Engineer: The target is the protein component of ribonuclease P from Eggerthellaceae: MRNTIKSSTEISSIFTHGKRYNTSGMTLIVLDAQHGPSGRVAFIAGKKNGNAVWRNAAKRRMRALCADFGGSISGLDIVFLAKRRILQLPYQKLQNEGMKIMRSLRKEEAQRNEQEA

The starting antibody Fv is: VH: DVQLQESGPSLVKPSQTLSLTCSVTGDSISRESWSWIRKFPGNRLEYMGYVNAEGTTFYNPSLKSRISITRDTSKNQYYLDLNSVTTEDTATYYCANGELRYWGQGTLVTVSA VL: DIVLTQSPATLSVTPGNSVSLSCRASQSVNNFLHWYQQKSHESPRLLIKYASTRASGIPSRFRGRGRGTRFRLSINSVETEDFGMYFCQQSLNPPYTFGGGTKLEIK

The predicted pose of the binder on its target:
């Protein structure tokens, strides 16, 4: 499995009910995994923020950041939503902000999994 | 851990507005969606509506003209207002998060003359 | 609105026996079907999310399955703490809806 969320219904559910974690260049929107126990991700750059060139570059930036963060988190569906300024900010700033959030999420999910044992 | 607690009057007269508060601890309400659900006598559950992280609301069409869900992020509280109540609105009212995983303890509201 | 029909309305069982509860949706809800337990004087407790995934802390004797319009909750070797009301709930389309419930009671 590529760990990618492809269902428009599942994406809509994340936007409706998911928990927001904001950074200067993107928002992470987090929901409990909707399809099996594996974690999945999606990368979204809205048309209102830029043209196709910008959207593809924004998604490529977020994929690189996600890889730096260690990929998906078991038990969670996470949408990476680009803000308009994502390509205007230093990569390291985005990396530092996102890593902080992802480490916190991994810690919380590890604690939940221990309680389920 | 996230905890929710309903508060408000236990008795409301017909035609008045039922107003309830949900106090949330353990996380900020600004980050996700928050719901109201009620349980009628006879064990029938009804989803009433939500307010999402952007402050956008959804209301059950059966309640559309009577219901308002609002929030105050500085107090970490969200609210239910139900206008023009009748005895048919007698129920136990629950607050819950948007995924309906965390629930308050519930508060019985009786609508009676 | 999507109607969820639960059957049976009441299910009597001797502890140690296994049971299966049914929930039927009036139209497909894919896997957006969740199960709750509610005991007297308590709030609903999430048991199963997305048709088949047990919530945190739920014993393995609880198992959910189904997709589309037909769903079941199984409880293997019912224990005395399992008696109470069971509700299914769909989250595909607002307004989200609940089933009418199944009362699990001691035989």
């Amino acid at each position: 499995m590529r760990n990618t969320i492809k269902s428009s219904t599942e994406i809509s559910s994340i936007f409706t009910h998911g928990k927001r974690y904001n950074t200067s260049g993107m928002t992470l929107i987090v929901l409990d995994a909707q399809h099996g126990p594996s974690g999945r991700v999606a990368f979204i750059a809205g048309k209102k923020n830029g043209n196709a060139v910008w959207r593809n570059a924004a998604k490529r930036r977020m994929r690189a950041l996600c890889a730096d963060f260690g990929g998906s988190i078991s038990g969670l569906d996470i949408v990476f939503l680009a803000k308009r300024r994502i390509l205007q900010l230093p990569y390291q700033k985005l990396q530092n902000e996102g890593m902080k959030i992802m480490r916190s999420l991994r810690k919380e999910e590890a604690q939940r999994n221990e309680q389920e044992a | 851990d996230v905890q929710l607690q309903e508060s408000g009057p236990s008795l409301v007269k017909p035609s008045q507005t039922l107003s309830l508060t949900c106090s949330v601890t353990g996380d900020s309400i600004s980050r996700e969606s928050w719901s109201w659900i009620r349980k009628f006598p006879g064990n029938r559950l009804e989803y009433m509506g939500y307010v999402n992280a952007e402050g956008t609301t959804f209301y059950n069409p059966s309640l559309k003209s009577r219901i308002s869900i609002t929030r105050d992020t500085s107090k970490n509280q969200y609210y239910l207002d139900l206008n023009s109540v009748t005895t048919e609105d007698t129920a136990t009212y629950y607050c819950a998060n948007g995924e309906l995983r965390y629930w308050g303890q519930g508060t019985l509201v009786t609508v009676s003359a | 609105d999507i109607v969820l029909t639960q059957s049976p309305a009441t299910l009597s069982v001797t502890p140690g026996n296994s049971v299966s509860l049914s929930c039927r949706a009036s139209q497909s809800v894919n896997n957006f079907l969740h199960w709750y337990q509610q005991k007297s004087h308590e709030s609903p407790r999430l048991l199963i999310k997305y048709a088949s995934t047990r919530a945190s802390g739920i014993p393995s004797r609880f198992r959910g399955r189904g997709r589309g319009t037909r769903f079941r909750l199984s409880i293997n070797s019912v224990e005395t703490e399992d008696f109470g009301m069971y509700f299914c709930q769909q989250s595909l389309n607002p307004p989200y809806t609940f089933g009418g419930g199944t009362k699990l009671e001691i035989k």

How does it sit?

Analyst: Numbering is sequential along each chain, and residues without VH or VL belong to the target. VH S33, VH Y50 and VL Y96 gather around H17, at the end of a helix. VH also meets the strand from K19 to Y21, while VL reaches T9, E10, D32 to Q34, and E116. All structures and binding verdicts here come from computed models, not measurements.

Engineer: Take VH G98->F/VL Y50->W/VL A55->L. The glycine grazes H17, the tyrosine rests against A33 and Q34, and the alanine skims E116.

Analyst: Predicted affinity falls sharply, and no reliable pose emerges. All three residues grow, so crowding is plausible, but the culprit is unknown.

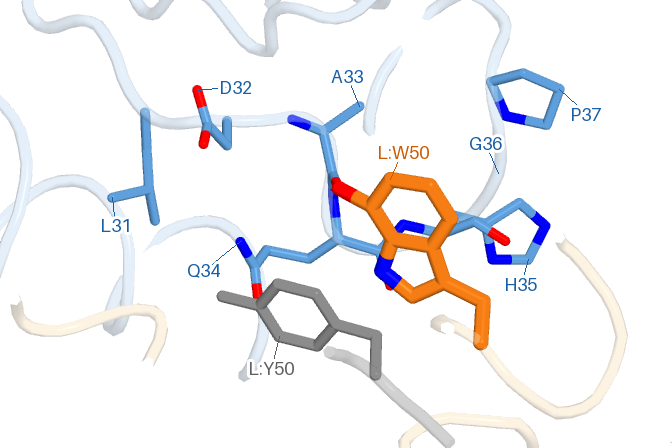
VL Y50->W near L31 to P37, with the old side chain gray, the new one orange and target residues blue. Only one of the repeated predictions is pictured each time, with dashes for its possible hydrogen bonds; the text counts only contacts that most of the models share.

Engineer: What about VH R31->Q/VL N31->H? The arginine lies against K19 and Y21 and bonds backbone to backbone with R20. The asparagine hydrogen-bonds to the Q34 backbone.

Analyst: This mutant ranks higher and becomes the template. VH Q31 keeps the backbone pairing, adds a hydrogen bond to the R20 backbone and no longer sets a positive charge beside K19. VL H31 holds Q34 and also bonds to E10. Either change could account for the gain.

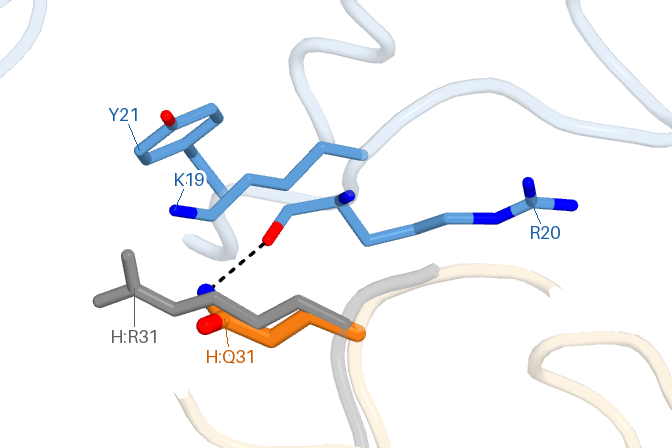
VH R31->Q beside K19, R20 and Y21.

Engineer: And VH E99->L? The glutamate touches L31 and D32, bonding to the D32 backbone.

Analyst: The modelled interaction gets stronger, so the leucine joins the template. It nestles against H17 and L31. Nonpolar contact probably suits this spot better than an acid beside the acidic D32, even at the cost of a hydrogen bond.

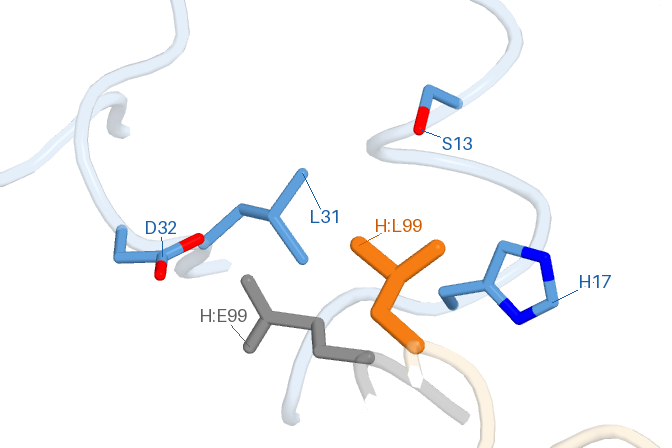
VH E99->L among H17, L31 and D32.

Engineer: Consider VH E32->P/VH G98->N/VL S56->R. The glutamate leans on K19, the glycine grazes H17, and the serine bonds to the R112 backbone.

Analyst: It is far inferior by the score. VH P32 meets G18 and VH N98 bonds to the H17 backbone, but VL R56 faces the like-charged R112, and VH Q31 loses its backbone pairing with R20. Repulsion and a loop distorted by proline may both contribute.

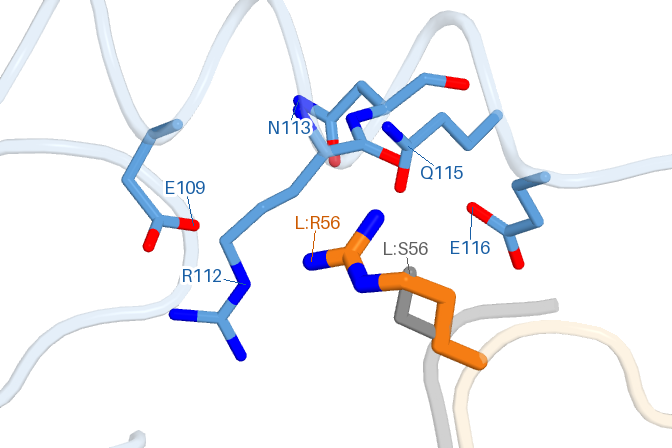
VL S56->R near R112 and E116.

Engineer: How does VH Q31->S/VL H31->D fare? The glutamine engages K19 and R20, the histidine E10 and Q34.

Analyst: It ranks much lower. VH S31 keeps only the backbone pairing. VL D31 turns to H35, and VL F32 loses E10. Serine may be too short, and aspartate is a poor partner for the acidic E10.

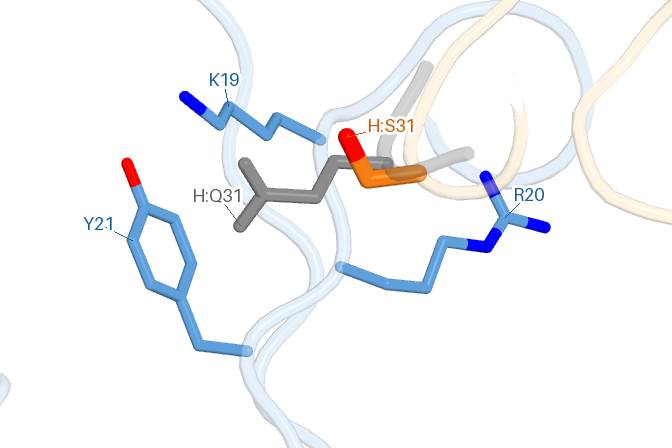
VH Q31->S beside K19, R20 and Y21.

Engineer: Suppose we take VH S33->R/VH Y50->F. The serine hydrogen-bonds to H17, and the tyrosine lies against T16 and H17.

Analyst: The pair is predicted to be very harmful, leaving no dependable pose. Arginine may not fit the serine's space, though the lost tyrosine hydroxyl could also matter.

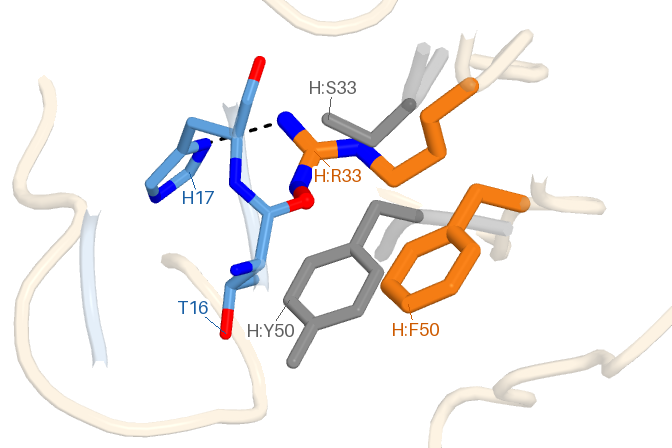
VH S33->R/VH Y50->F by T16 and H17.

Engineer: What of VH Q31->Y/VH E54->L/VL Y96->A? These give up the glutamine at K19 and R20, a salt bridge to R20 and a hydrogen bond to H17.

Analyst: Predicted affinity drops steeply, and the pose shifts. VH Y31 keeps just the backbone pairing, VH L54 touches R20, and VL A96 has no steady contact. VH L99 also leaves H17, and VH R101 loses a salt bridge to D32. Stripping away H17's neighbours probably loosens the fit.

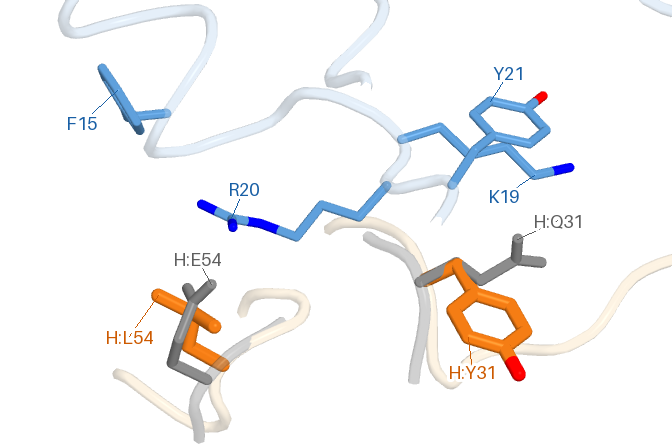
VH Q31->Y/VH E54->L near K19, R20 and Y21.

Engineer: Try VH Q31->V/VH S33->F/VH N52->G. The first two bond to R20 and H17 respectively, and the asparagine brushes T16.

Analyst: The modelled interaction gets much weaker, and the placement is uncertain. Neither valine nor phenylalanine has a hydrogen-bonding side chain, and the ring may crowd H17.

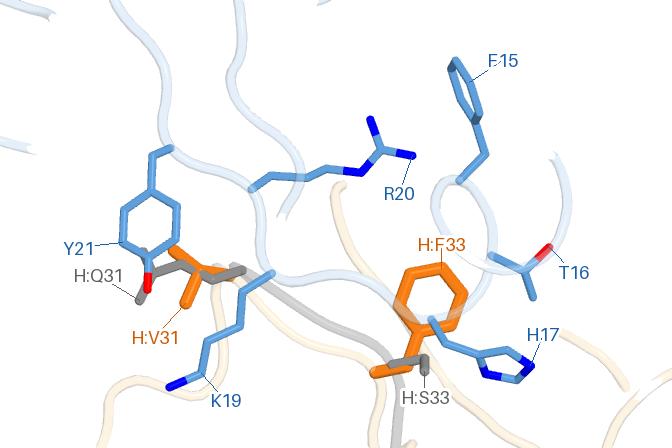
VH Q31->V/VH S33->F along T16 to Y21.

Engineer: And VH S33->T/VL L92->Q? The serine bonds to H17, while the leucine scarcely reaches T9.

Analyst: This ranks far below the template. VH T33 still touches H17 but bonds to the T16 backbone instead, and VL Q92 remains marginal. VL Y50 gains a bond to D32 as VL S56 loses its bond to R112. The redirected threonine hydroxyl may be costly, but it isn't tested alone.

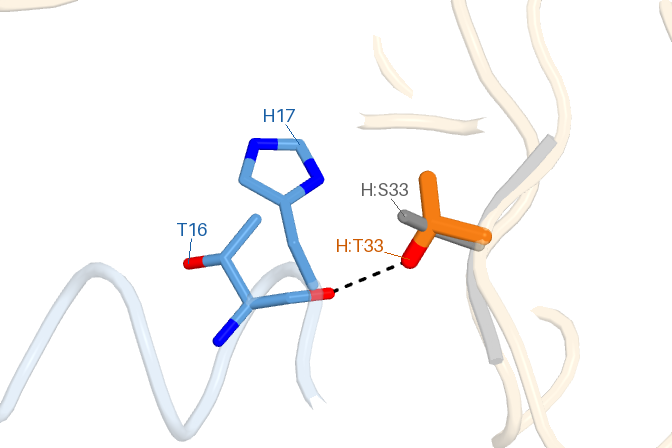
VH S33->T by T16 and H17.

Engineer: What happens with VH D27->F/VL A55->T/VL Y96->H? The aspartate forms a salt bridge with K19, the alanine skims E116, and the tyrosine bonds to H17.

Analyst: Predicted affinity falls a long way, with no trustworthy pose. Phenylalanine cannot pair with K19's charge, and histidine may lack the tyrosine's reach.

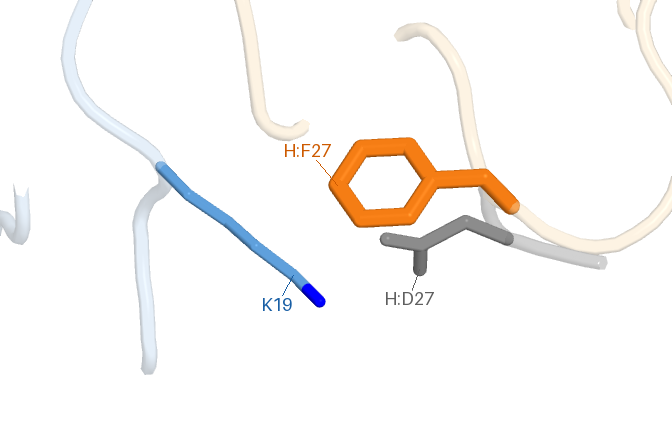
VH D27->F beside K19.

Engineer: Take VH E32->R/VH N52->I/VH E54->D. The glutamates contact K19 and R20 respectively, and the asparagine brushes T16.

Analyst: It is superior by the score and becomes the template. VH I52 settles against T16, and VH D27 adds contact with K19. Yet VH R32 puts like charge beside K19, and VH D54 loses the R20 salt bridge. Closer nonpolar contact may outweigh those costs, but the contacts don't fully explain the gain.

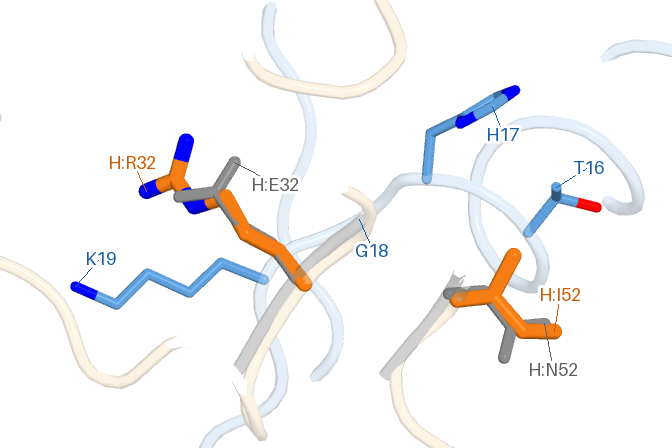
VH E32->R/VH N52->I along T16 to K19.

Engineer: How about VH A53->D? The alanine only just reaches R20.

Analyst: That single change is predicted to be severely harmful, and no convincing pose remains. An acid near arginine looks attractive, but there may be too little room or water for it.

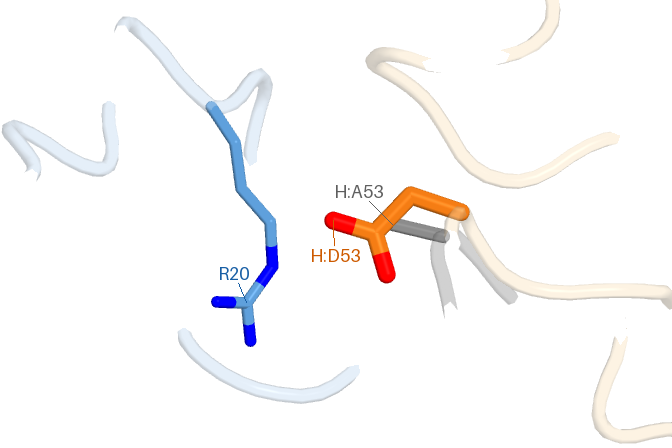
VH A53->D near R20, laid onto the template's pose.

Engineer: Consider VH Q31->H/VH S33->L/VL F32->R. The glutamine engages K19 and R20, the serine H17, and the phenylalanine T9 and E10.

Analyst: The mutant ranks much lower and cannot be placed reliably. Leucine cannot hydrogen-bond to H17 and arginine replaces a flat nonpolar surface, but their effects can't be separated.

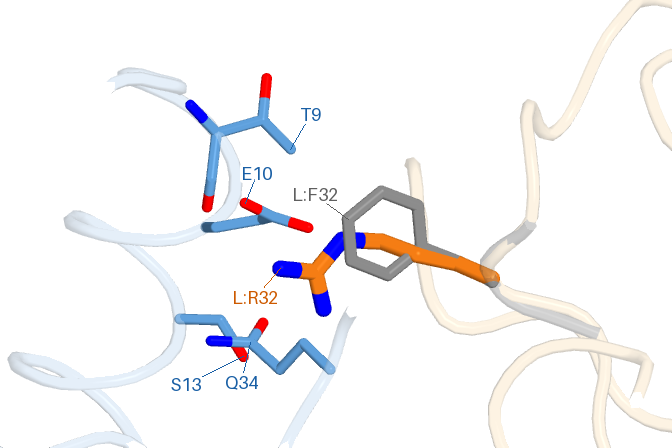
VL F32->R near T9 and E10, laid onto the template's pose.

Engineer: And VH S33->R/VH Y50->F on this template? The serine still bonds to H17, and the tyrosine still covers T16 and H17.

Analyst: It is again far inferior by the score, with no settled pose. The neighbouring changes apparently do nothing to accommodate it.

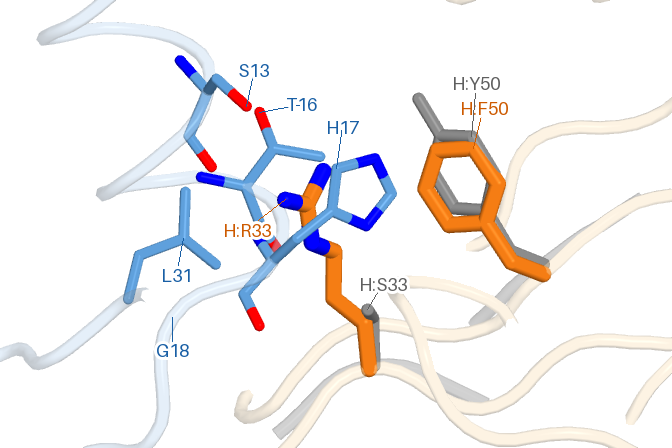
VH S33->R/VH Y50->F near T16 and H17, laid onto the template's pose.

Engineer: What does VH D27->E do? The aspartate touches K19 and forms a salt bridge with it.

Analyst: It is predicted to be harmless but no real help, so the template stays. Glutamate keeps both interactions, suggesting that charge matters more than length here. Elsewhere, VH R101 and VL K49 come near the like-charged R112.

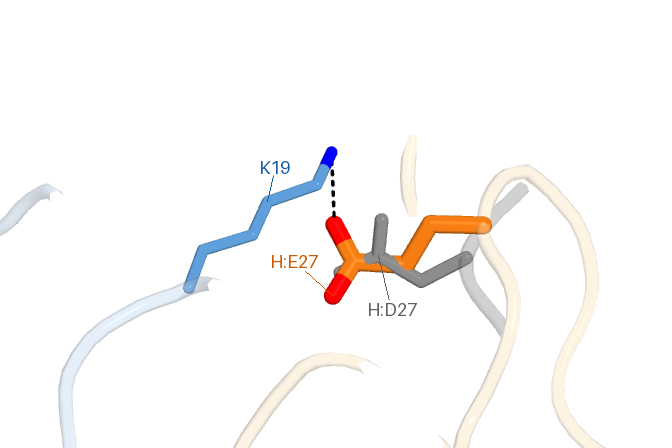
VH D27->E beside K19.

Engineer: Try VH S33->N/VL Y96->Q. Both old residues touch and hydrogen-bond to H17.

Analyst: The modelled interaction weakens greatly, and the pose is unresolved. Amides can form hydrogen bonds too, so H17 probably needs a particular geometry as well as polarity.

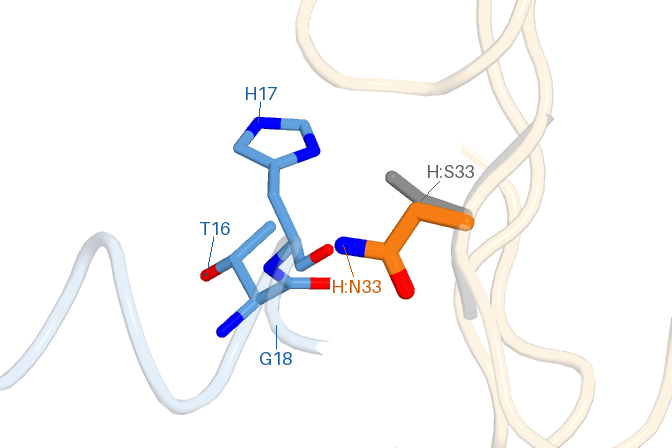
VH S33->N near T16 and H17, laid onto the template's pose.

Engineer: And VH S33->I/VH L99->T? The serine bonds to H17, and the leucine lies against H17 and L31.

Analyst: Predicted affinity plunges, without a credible pose. Losing both a hydroxyl and some nonpolar cover around H17 is the likely reason.

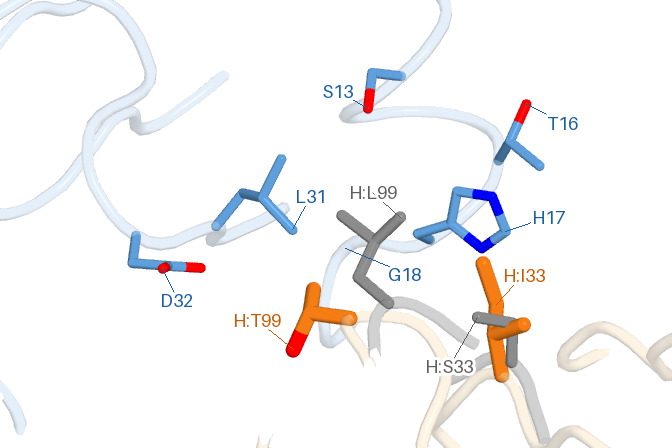
VH S33->I/VH L99->T near H17 and L31, laid onto the template's pose.

Engineer: Which design comes out best overall?

Analyst: The one carrying VH R31->Q/VH E32->R/VH N52->I/VH E54->D/VH E99->L/VL N31->H. It ranks far higher than the start, with a confidently predicted interface: VH: DVQLQESGPSLVKPSQTLSLTCSVTGDSISQRSWSWIRKFPGNRLEYMGYVIADGTTFYNPSLKSRISITRDTSKNQYYLDLNSVTTEDTATYYCANGLLRYWGQGTLVTVSA VL: DIVLTQSPATLSVTPGNSVSLSCRASQSVNHFLHWYQQKSHESPRLLIKYASTRASGIPSRFRGRGRGTRFRLSINSVETEDFGMYFCQQSLNPPYTFGGGTKLEIK

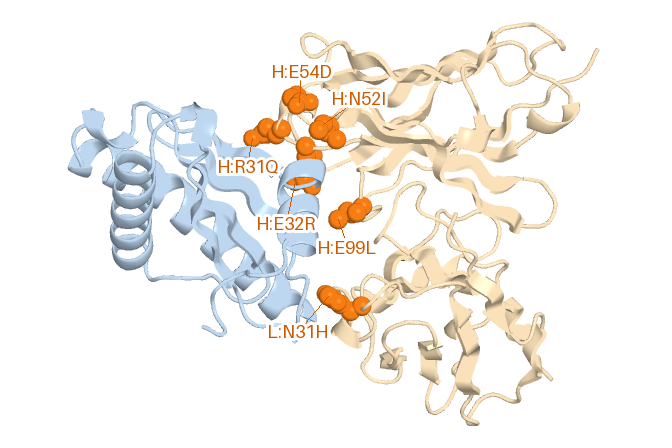
The whole final complex, with the target pale blue, the binder pale orange and side chains that differ from the start as orange spheres.

Engineer: So what does this target want from a binder?

Analyst: The predictions favor enclosing H17 with a small hydroxyl at VH S33, tyrosines at VH Y50 and VL Y96, and nonpolar VH L99, with VH I52 against T16. They favor an acid at VH 27 for K19, and neutral hydrogen bonders at VH Q31 for the R20 backbone and VL H31 for E10 and Q34. The best model also has positive VH R101 and VL K49 paired with D32, and aromatic VL F32 and VL Y50 covering T9, E10, A33 and Q34.

Avoid acids at VH 53 and VH 99. Be wary of replacing VH S33 or VL Y96: every such mutant ranks far lower, though each carries other changes too.